# Design review: a nanobody against a Burkholderia DUF2591 domain-containing protein

Target, DUF2591 domain-containing protein from Burkholderia: MQVRDLTGAPLDYRVAVAQGHDAPRADASGCTSIRAAGAAPAPFVPSTSWTDGGPIVERLPFAAFERGRGAWRAVLHRAVPAAGERCTFNQSGPTLRVAAIRTLVASTFGDDVPDLDMPRPR

Starting nanobody, numbered sequentially from its first residue: QVQLQESGGGSVQAGGSLKLSCAASGRTFRLLYMGWFRQAPGQDREFVATIMRTGIAFYADSVKGRFTISRDNAKNTGYLQMNSLKPEDTAVYYCAAVRPGGNPYEDFYDYWGQGTQVTVSS

Modelled complex:
């Protein structure tokens, strides 16, 4: 699946992996993960919640957010450790938050990810 | 935790080739970068090459065109193909890796191997 097409729980799952969360899971009822050692699994919905998405967007070195017709584009400059270089990534989305977290996912996994199996809850 | 083990070091004459391997164990699905550093006697450790899990690679100027970094994500293994070796390439070579979810502004590798000796004779 192309990262530009990710929405909902599949997108949230990839964000959880990119953020280094423990035990990320996605099913028909949504995405859960463990954000800190020893914590219980909890809903993780950065694609639809600024509470979950905002801290992620704020921490990352986004160079620009551009608003076009019906879409946002986020531009991320990510330093390459010890190489003295940067990589540039960008993705679009219907909101700034979705554009930003798709850009995070692309910067971690590339423009294409395996489809998720979405098992029924419990 | 991630453990890194290098192999493939040895002695060759100038102009020769070697291929180094780095086997990662533990939570290797979480490695963002796998890289190589080297340290010659009396010198500071220096960056050689690094590769993202997407396959995008970066090289120090001193090795561009001669060294090729690669990784096999299914085997959790990184490789450094070293061609056209020079006496100046003589060093202990260290594998290193970066976990996802770390500080994107830090110039730091989280995990390190013990090193493997490469010796290039005139």
């Amino acid at each position: 699946m192309q990262v530009r097409d990710l929405t909902g729980a599949p997108l949230d799952y990839r964000v959880a992996v990119a953020q280094g969360h423990d035990a990320p899971r996605a099913d028909a009822s949504g995405c859960t993960s463990i954000r800190a050692a020893g914590a219980a699994p909890a809903p993780f919905v950065p694609s639809t919640s600024w509470t979950d998405g905002g801290p992620i967007v704020e921490r990352l070195p986004f160079a620009a957010f551009e608003r076009g017709r019906g879409a946002w584009r986020a531009v991320l400059h990510r330093a390459v450790p010890a190489a003295g270089e940067r990589c540039t990534f960008n993705q679009s989305g219907p909101t700034l938050r979705v554009a930003a977290i798709r850009t995070l996912v692309a910067s971690t996994f590339g423009d294409d990810v395996p489809d998720l199996d979405m098992p029924r809850p419990r | 935790q991630v453990q890194l083990q290098e192999s493939g070091g040895g002695s060759v004459q100038a102009g020769g080739s070697l291929k180094l391997s780095c086997a990662a164990s533990g939570r290797t699905f979480r490695l963002l970068y796998m890289g190589w550093f080297r340290q010659a006697p009396g010198q500071d450790r220096e960056f050689v090459a690094t590769i993202m899990r997407t396959g995008i690679a970066f090289y120090a100027d001193s090795v561009k065109g001669r060294f090729t970094i690669s990784r096999d994500n299914a085997k959790n293994t990184g490789y450094l193909q070293m061609n056209s070796l020079k006496p100046e390439d003589t060093a202990v070579y260290y594998c290193a890796a970066v976990r996802p979810g770390g500080n994107p502004y830090e110039d730091f590798y989280d995990y390190w191997g013990q090193g493997t000796q490469v010796t290039v004779s005139s």

Structures and binding outcomes here are all predictions computed from modeled complexes of target and binder; none is a measurement.

## Trial 1: G101I and Y109L

The reference is the starting design, and both substitutions fall in CDR3. With G101I and Y109L together, the binder is predicted to bind far worse, so the reference stays. In the reference, binder Gly101 pairs backbone to backbone with target Ala18, while binder Tyr109 lies against target Pro81 and its side chain hydrogen-bonds to that residue's backbone. The model finds no trustworthy placement for the double variant, so its contacts cannot be read. One possible reason is that leucine offers neither the aromatic ring nor the polar group of tyrosine, but the two changes are not separated.

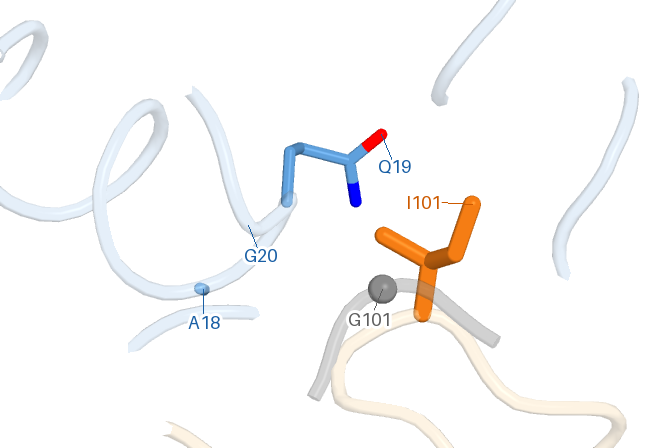
G101I in close-up, with the old side chain in gray, the new one in orange and target residues Ala18, Gln19 and Gly20 in blue. The close-ups each come from a single predicted structure, whose polar contacts are dashed; the text counts only contacts that most of the models share.

## Trial 2: L32V and Y33F

Two neighbors in CDR1 change here, L32V and Y33F, and the pair is predicted to bind better. Both carry forward into a new reference. Binder Leu32 rests on target Thr108; the smaller valine only grazes Thr108 and Arg78. Binder residue 33 keeps its place against target Val80 and Pro81 with or without the tyrosine hydroxyl. Elsewhere, the side chain of binder Tyr105 gains a hydrogen bond to the backbone of target Leu60. Phenylalanine, being less polar, may suit the nonpolar Val80 and Pro81 better, though the gain belongs to the pair.

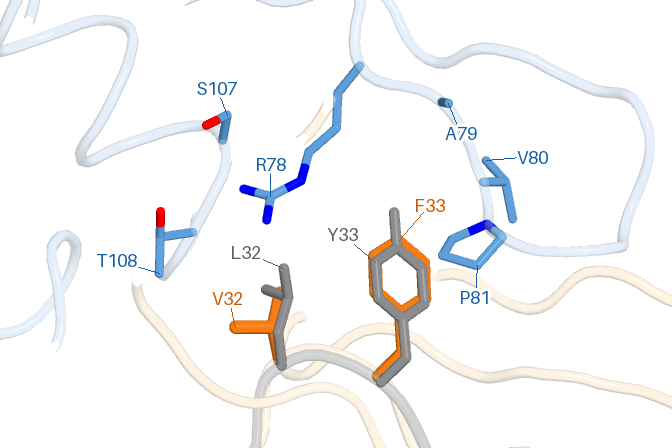
Y33F and L32V in close-up, near target residues Arg78, Val80, Pro81 and Thr108.

## Trial 3: G101R and Y109H

Positions 101 and 109 in CDR3 change again, now to arginine and histidine. The double variant is predicted to bind about as well as the reference, which therefore stays. Binder Arg101 loses the backbone pairing with target Ala18 and only skims Ala18, Gln19 and Gly20, but neighboring Gly102 picks up a backbone pairing with Gln19. Binder His109 still lies on target Pro81, without tyrosine's hydrogen bond. Binder Tyr105 lets go of Leu60, while Thr54 and Ile56 in CDR2 gain contact with target Gly110 and Phe89. These gains may offset the losses, and histidine does keep an aromatic ring against the proline.

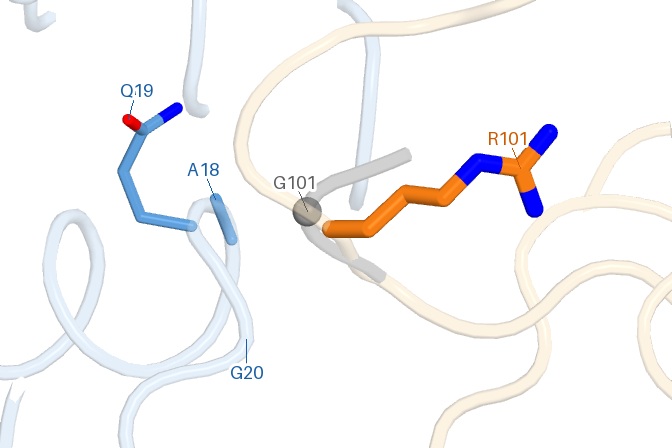
G101R in close-up, beside target residues Ala18, Gln19 and Gly20.

## Trial 4: F58W and P104L

This trial joins F58W in CDR2 with P104L in CDR3. Together they are predicted to bind better, and both become part of the reference. Binder Trp58 covers the same target residues as phenylalanine did: Val80, Glu85 and Cys87. The contacts change more at position 104. Proline touches target Leu60 and Pro61; leucine keeps both, reaches Leu76 and Arg78 as well, and adds a backbone pairing with Ala79. The hydrogen bond from binder Tyr105 to Leu60 disappears. Leucine's larger nonpolar contact is a likely contributor, but this trial cannot divide the credit between the two substitutions.

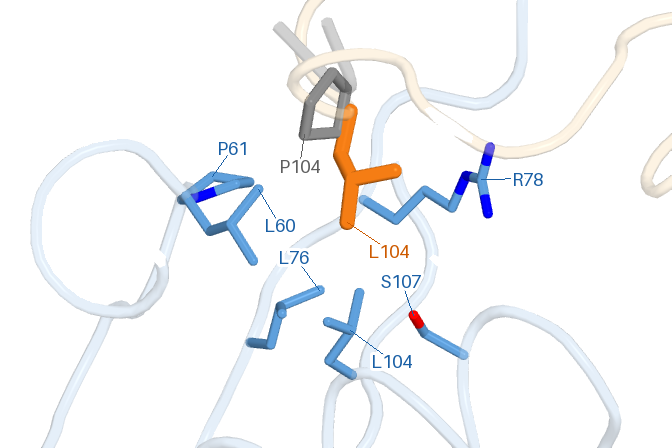
P104L in close-up, with target residues Leu60, Pro61, Leu76 and Arg78 around it.

## Trial 5: R27Y and P100T

R27Y alters the start of CDR1 and P100T the CDR3 loop. The combination is predicted to bind far worse and is not carried forward. In the reference, binder Arg27 has only a loose contact with the oppositely charged target Asp22, and binder Pro100 sits against target Ala18. With both changed, the model settles on no reliable pose, leaving no new contacts to compare. Threonine's polar group may be a poorer match for the small, nonpolar alanine, but the loss of arginine's charge could matter too.

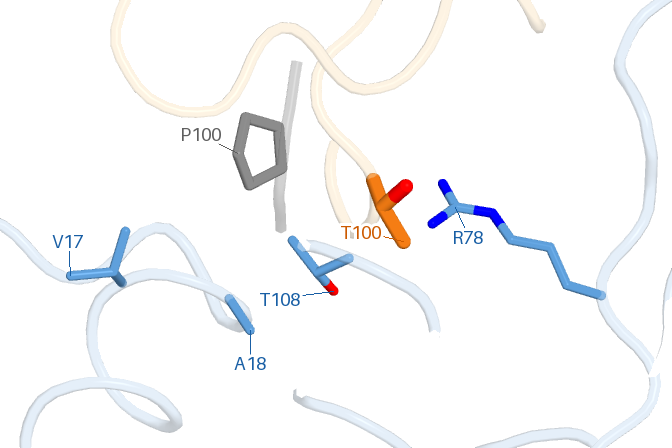
P100T laid onto the earlier design's pose, near target residues Val17, Ala18, Arg78 and Thr108.

## Trial 6: F33I and E106R

Here F33I in CDR1 is paired with E106R in CDR3, and the result is predicted to bind far worse. The reference is unchanged. Binder Phe33 lies across target Arg78, Val80 and Pro81, while binder Glu106 makes slight contact with Ala79 and Pro81. No dependable pose emerges for the variant. Isoleucine is nonpolar but lacks an aromatic ring, which may weaken the match at position 33. E106R also reverses a charge, and nothing here tells the two effects apart.

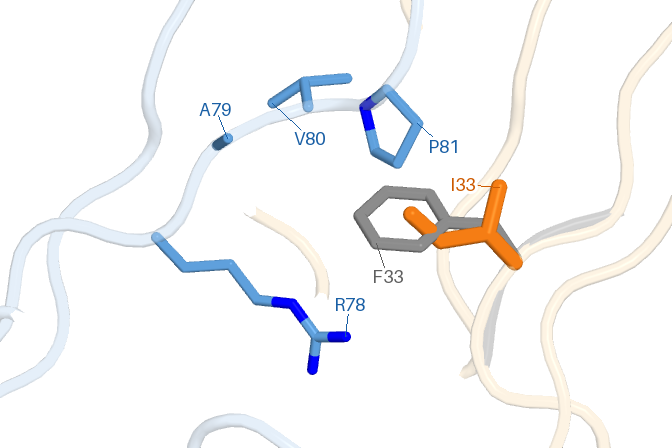
F33I laid onto the earlier design's pose, near target residues Arg78, Ala79, Val80 and Pro81.

## Trial 7: Y105M

A single CDR3 substitution, Y105M, is predicted to bind better and enters the reference. Because it is tested alone, the gain can be assigned to it. Binder Tyr105 touches target Leu60 and Pro61, whereas methionine retains only the contact with Pro61. The contacts therefore do not explain the improvement. Methionine's flexible, nonpolar side chain may simply be more at ease beside proline than a tyrosine that has no hydrogen bond here.

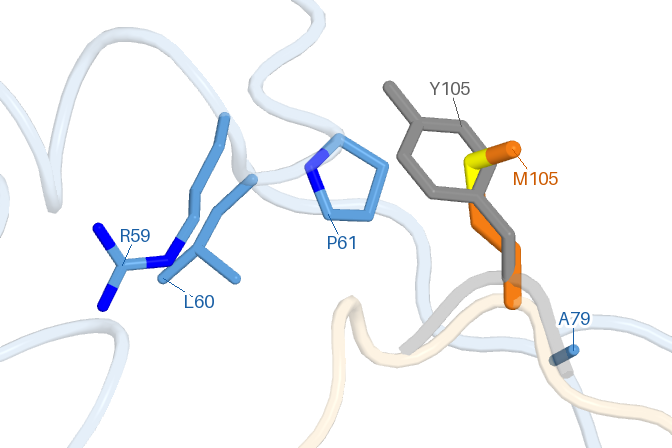
Y105M in close-up, with target residues Arg59, Leu60, Pro61 and Ala79.

## Trial 8: R30N and M52H

R30N in CDR1 and M52H in CDR2 are introduced together, and the design is predicted to bind far worse. The reference keeps its arginine and methionine. Binder Arg30 rests on target Phe109 but also sits near target Arg14, which carries the same charge. Binder Met52 lies against target Phe89 and Ser107. The variant yields no pose that can be relied on. Removing a like charge should not hurt in itself, so the more polar histidine beside Phe89 is a plausible cause, though not an isolated one.

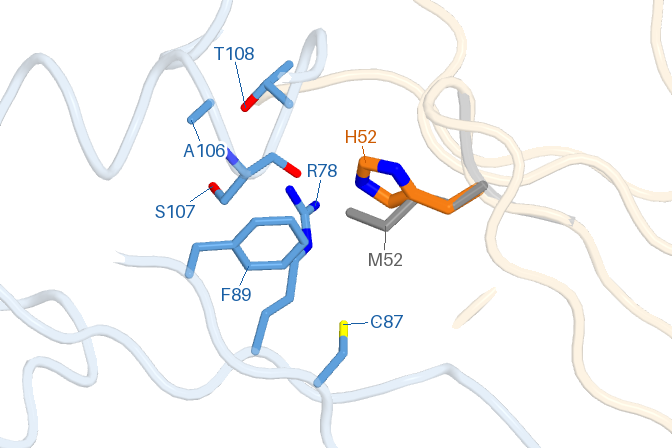
M52H laid onto the earlier design's pose, near target residues Phe89, Ala106, Ser107 and Thr108.

## Trial 9: M52H and Y109F

M52H returns, this time with Y109F in CDR3. The pair is predicted to bind far worse, and neither substitution is kept. Binder Met52 again starts from its contacts with target Phe89 and Ser107; binder Tyr109 starts from its packing on Pro81 and its hydrogen bond to that residue's backbone. Phenylalanine could keep the packing but not the hydrogen bond. The model offers no credible pose to check this. Histidine's polarity beside Phe89 may again be the problem, with the share due to Y109F unknown.

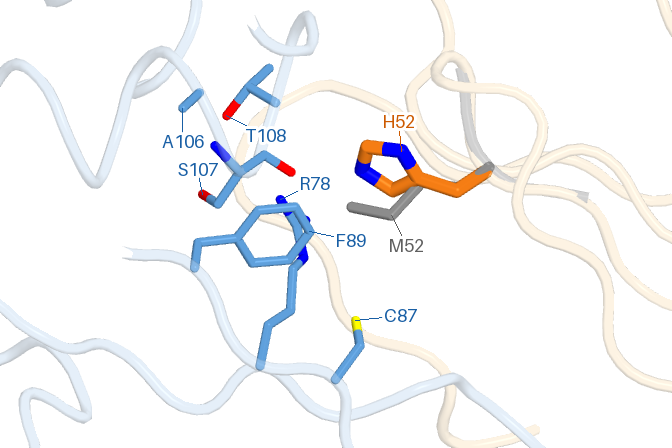
M52H, from the pair with Y109F, laid onto the earlier design's pose beside target residues Cys87, Phe89 and Ser107.

## Trial 10: M52H and P100V

Now M52H is combined with P100V in CDR3. This version is predicted to bind far worse, and the reference stands. The contacts at stake are those of binder Met52 with target Phe89 and Ser107, and of binder Pro100 with target Ala18. Once more, the modeled pose is too uncertain to interpret. Valine is nonpolar, as proline is, so the polar change at position 52 looks the likelier cause, but this trial alone cannot settle it.

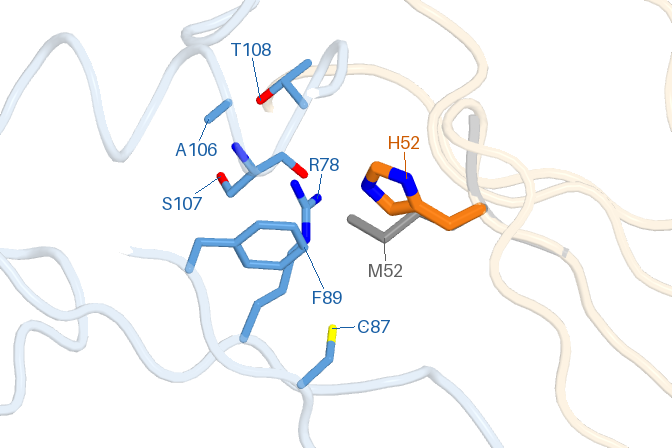
M52H, from the pair with P100V, laid onto the earlier design's pose beside target residues Arg78, Phe89 and Ser107.

## Trial 11: F33Y and N103D

F33Y restores the starting tyrosine in CDR1, and N103D adds a negative charge in CDR3. Together they are predicted to bind far worse, so the reference remains. Binder Tyr33 still lies on target Val80 and Pro81. Binder Asn103 had brushed Arg59, Leu60 and Pro61, but Asp103 holds no steady contact, even with a basic residue nearby. The whole pose shifts: binder Leu104 loses Leu60 and Pro61, while Trp58 gains Ala83 and Glu106 gains a backbone pairing with Ala82. The weakened nonpolar contact of Leu104 may account for part of the drop; which substitution causes the shift is unclear.

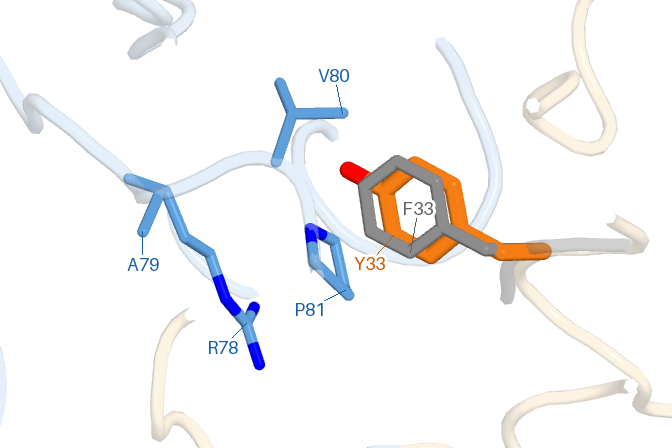
F33Y in close-up, with target residues Arg78, Ala79, Val80 and Pro81.

## Trial 12: P100V

P100V is now tried alone, and it is predicted to bind about as well as the reference, which is retained. Binder Val100 keeps the contact with target Ala18, consistent with one modest nonpolar side chain standing in for another. Around it, binder Phe29 gains Val17, Val32 gains Arg78, and the side chain of Arg30 hydrogen-bonds to the backbone of His21 and no longer crowds Arg14. None of this brings a predicted gain. The result also strengthens the case that M52H drove the failure of its pairing with P100V.

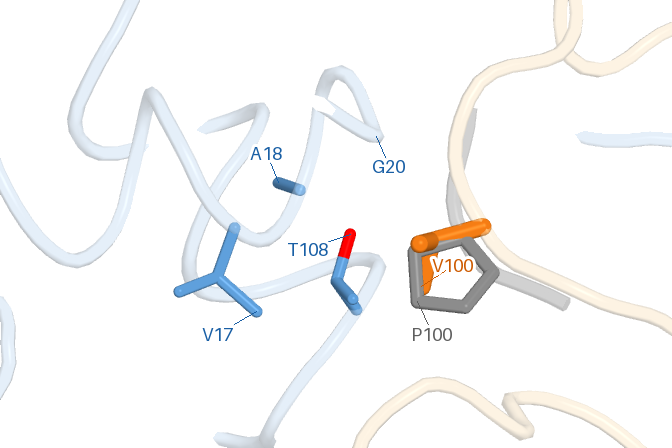
P100V in close-up, with target residues Val17, Ala18, Gly20 and Thr108.

## Trial 13: L104A

Shortening one CDR3 side chain, L104A is predicted to bind far worse and is not adopted. Binder Leu104 packs against target Leu60, Pro61, Leu76 and Arg78 and pairs through its backbone with Ala79. Alanine leaves only faint contact with Leu60, Arg78 and Ala79, and a new contact between binder Asp107 and Pro81 does not make up for it. The likely reason is size: alanine is too small to fill leucine's place among these residues.

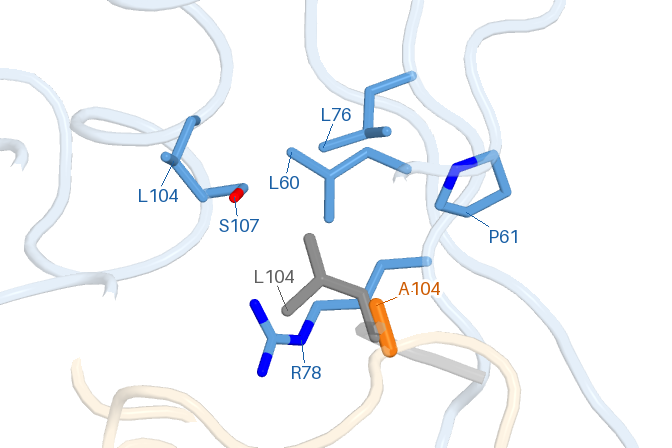
L104A in close-up, with target residues Leu60, Pro61, Leu76 and Arg78.

## Trial 14: L104D

The same position receives a charge in L104D, which is predicted to bind worse, so leucine stays in the reference. Binder Asp104 forms a salt bridge with target Arg78, and its backbone hydrogen-bonds to that residue. In exchange, the packing on Leu60, Pro61 and Leu76 and the backbone pairing with Ala79 are gone. Binder Met105 gains Leu60 and Arg78, and Trp58 gains Ala83. The salt bridge probably cannot repay the loss of nonpolar contact.

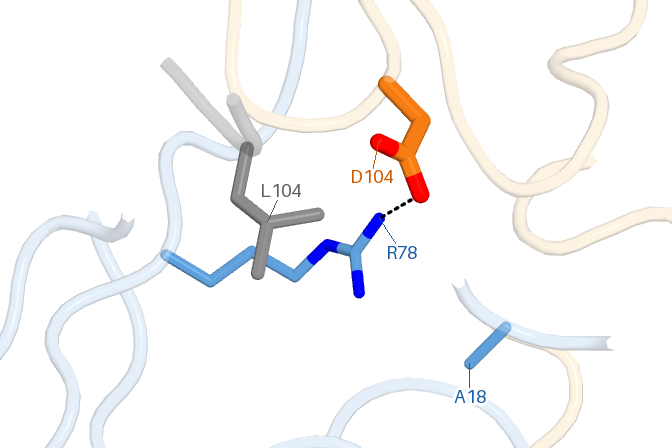
L104D in close-up, with the old binder laid onto the new pose beside target residues Ala18 and Arg78.

## Trial 15: R30N and E106D

R30N in CDR1 comes back, paired with E106D in CDR3. The variant is predicted to bind about as well as the reference, which is left as it is. Binder Asn30 keeps target Phe109, gains Val17 and removes the like charge near Arg14. Binder Asp106 touches Ala79 and Pro81 as lightly as glutamate did, with its charge preserved. Binder Met105 also gains Arg78 and Ala79. Why these added contacts bring no predicted gain is not evident from the model.

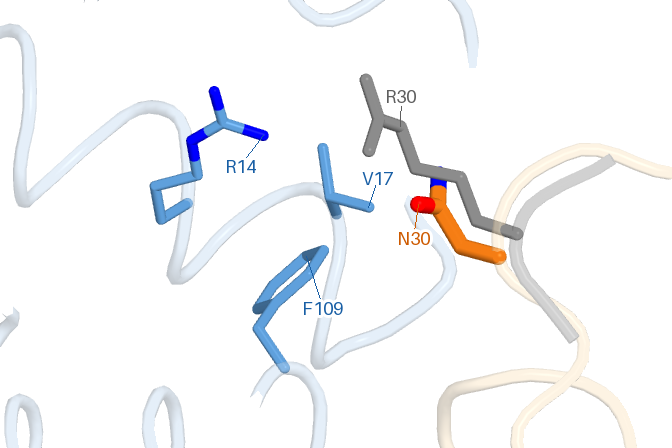
R30N in close-up, with target residues Arg14, Val17 and Phe109.

## The final design

The best design is the reference set in Trial 7. It carries L32V, Y33F, F58W, P104L and Y105M, and is predicted to bind far better than the starting nanobody.

Final nanobody: QVQLQESGGGSVQAGGSLKLSCAASGRTFRLVFMGWFRQAPGQDREFVATIMRTGIAWYADSVKGRFTISRDNAKNTGYLQMNSLKPEDTAVYYCAAVRPGGNLMEDFYDYWGQGTQVTVSS

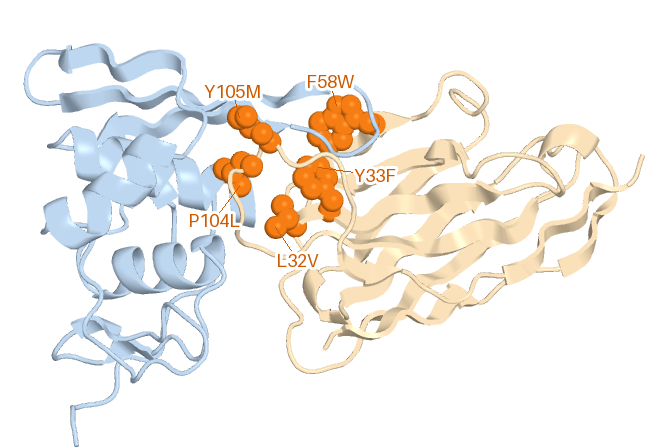
The whole final complex, with the target in pale blue, the binder in pale orange and the side chains that differ from the start as orange spheres.

## What this target wants from a binder

The predictions favor a mostly nonpolar binding surface, and position 104 gives the clearest lesson. Leucine there reaches target Leu60, Pro61, Leu76 and Arg78; alanine is too small, and aspartate loses more than its salt bridge returns. Next to it, methionine at 105 is favored over tyrosine, although the contacts do not show why.

Position 33 appears to need an aromatic side chain against target Val80 and Pro81, with phenylalanine the present choice. That preference is tentative, since every change there came with another. Tryptophan at 58 belongs to a favorable pair but was never tested alone. Position 52 calls for a nonpolar side chain beside target Phe89: histidine failed with three different partners, two of which, R30N and P100V, were tolerated in other trials.

Position 100 accepts proline or valine against target Ala18, while threonine is doubtful. At 109, an aromatic residue against target Pro81 seems sensible, yet the hydrogen bond from tyrosine may not be essential, because histidine held level without it. Position 30 tolerates asparagine, so easing the like charge near target Arg14 is permitted but earns no predicted gain.

The main things to avoid are trading nonpolar contact for a lone charge, shrinking the side chain at 104 and placing histidine at 52. Reversing the charge at 106 is also a risk, though it was tried only alongside F33I.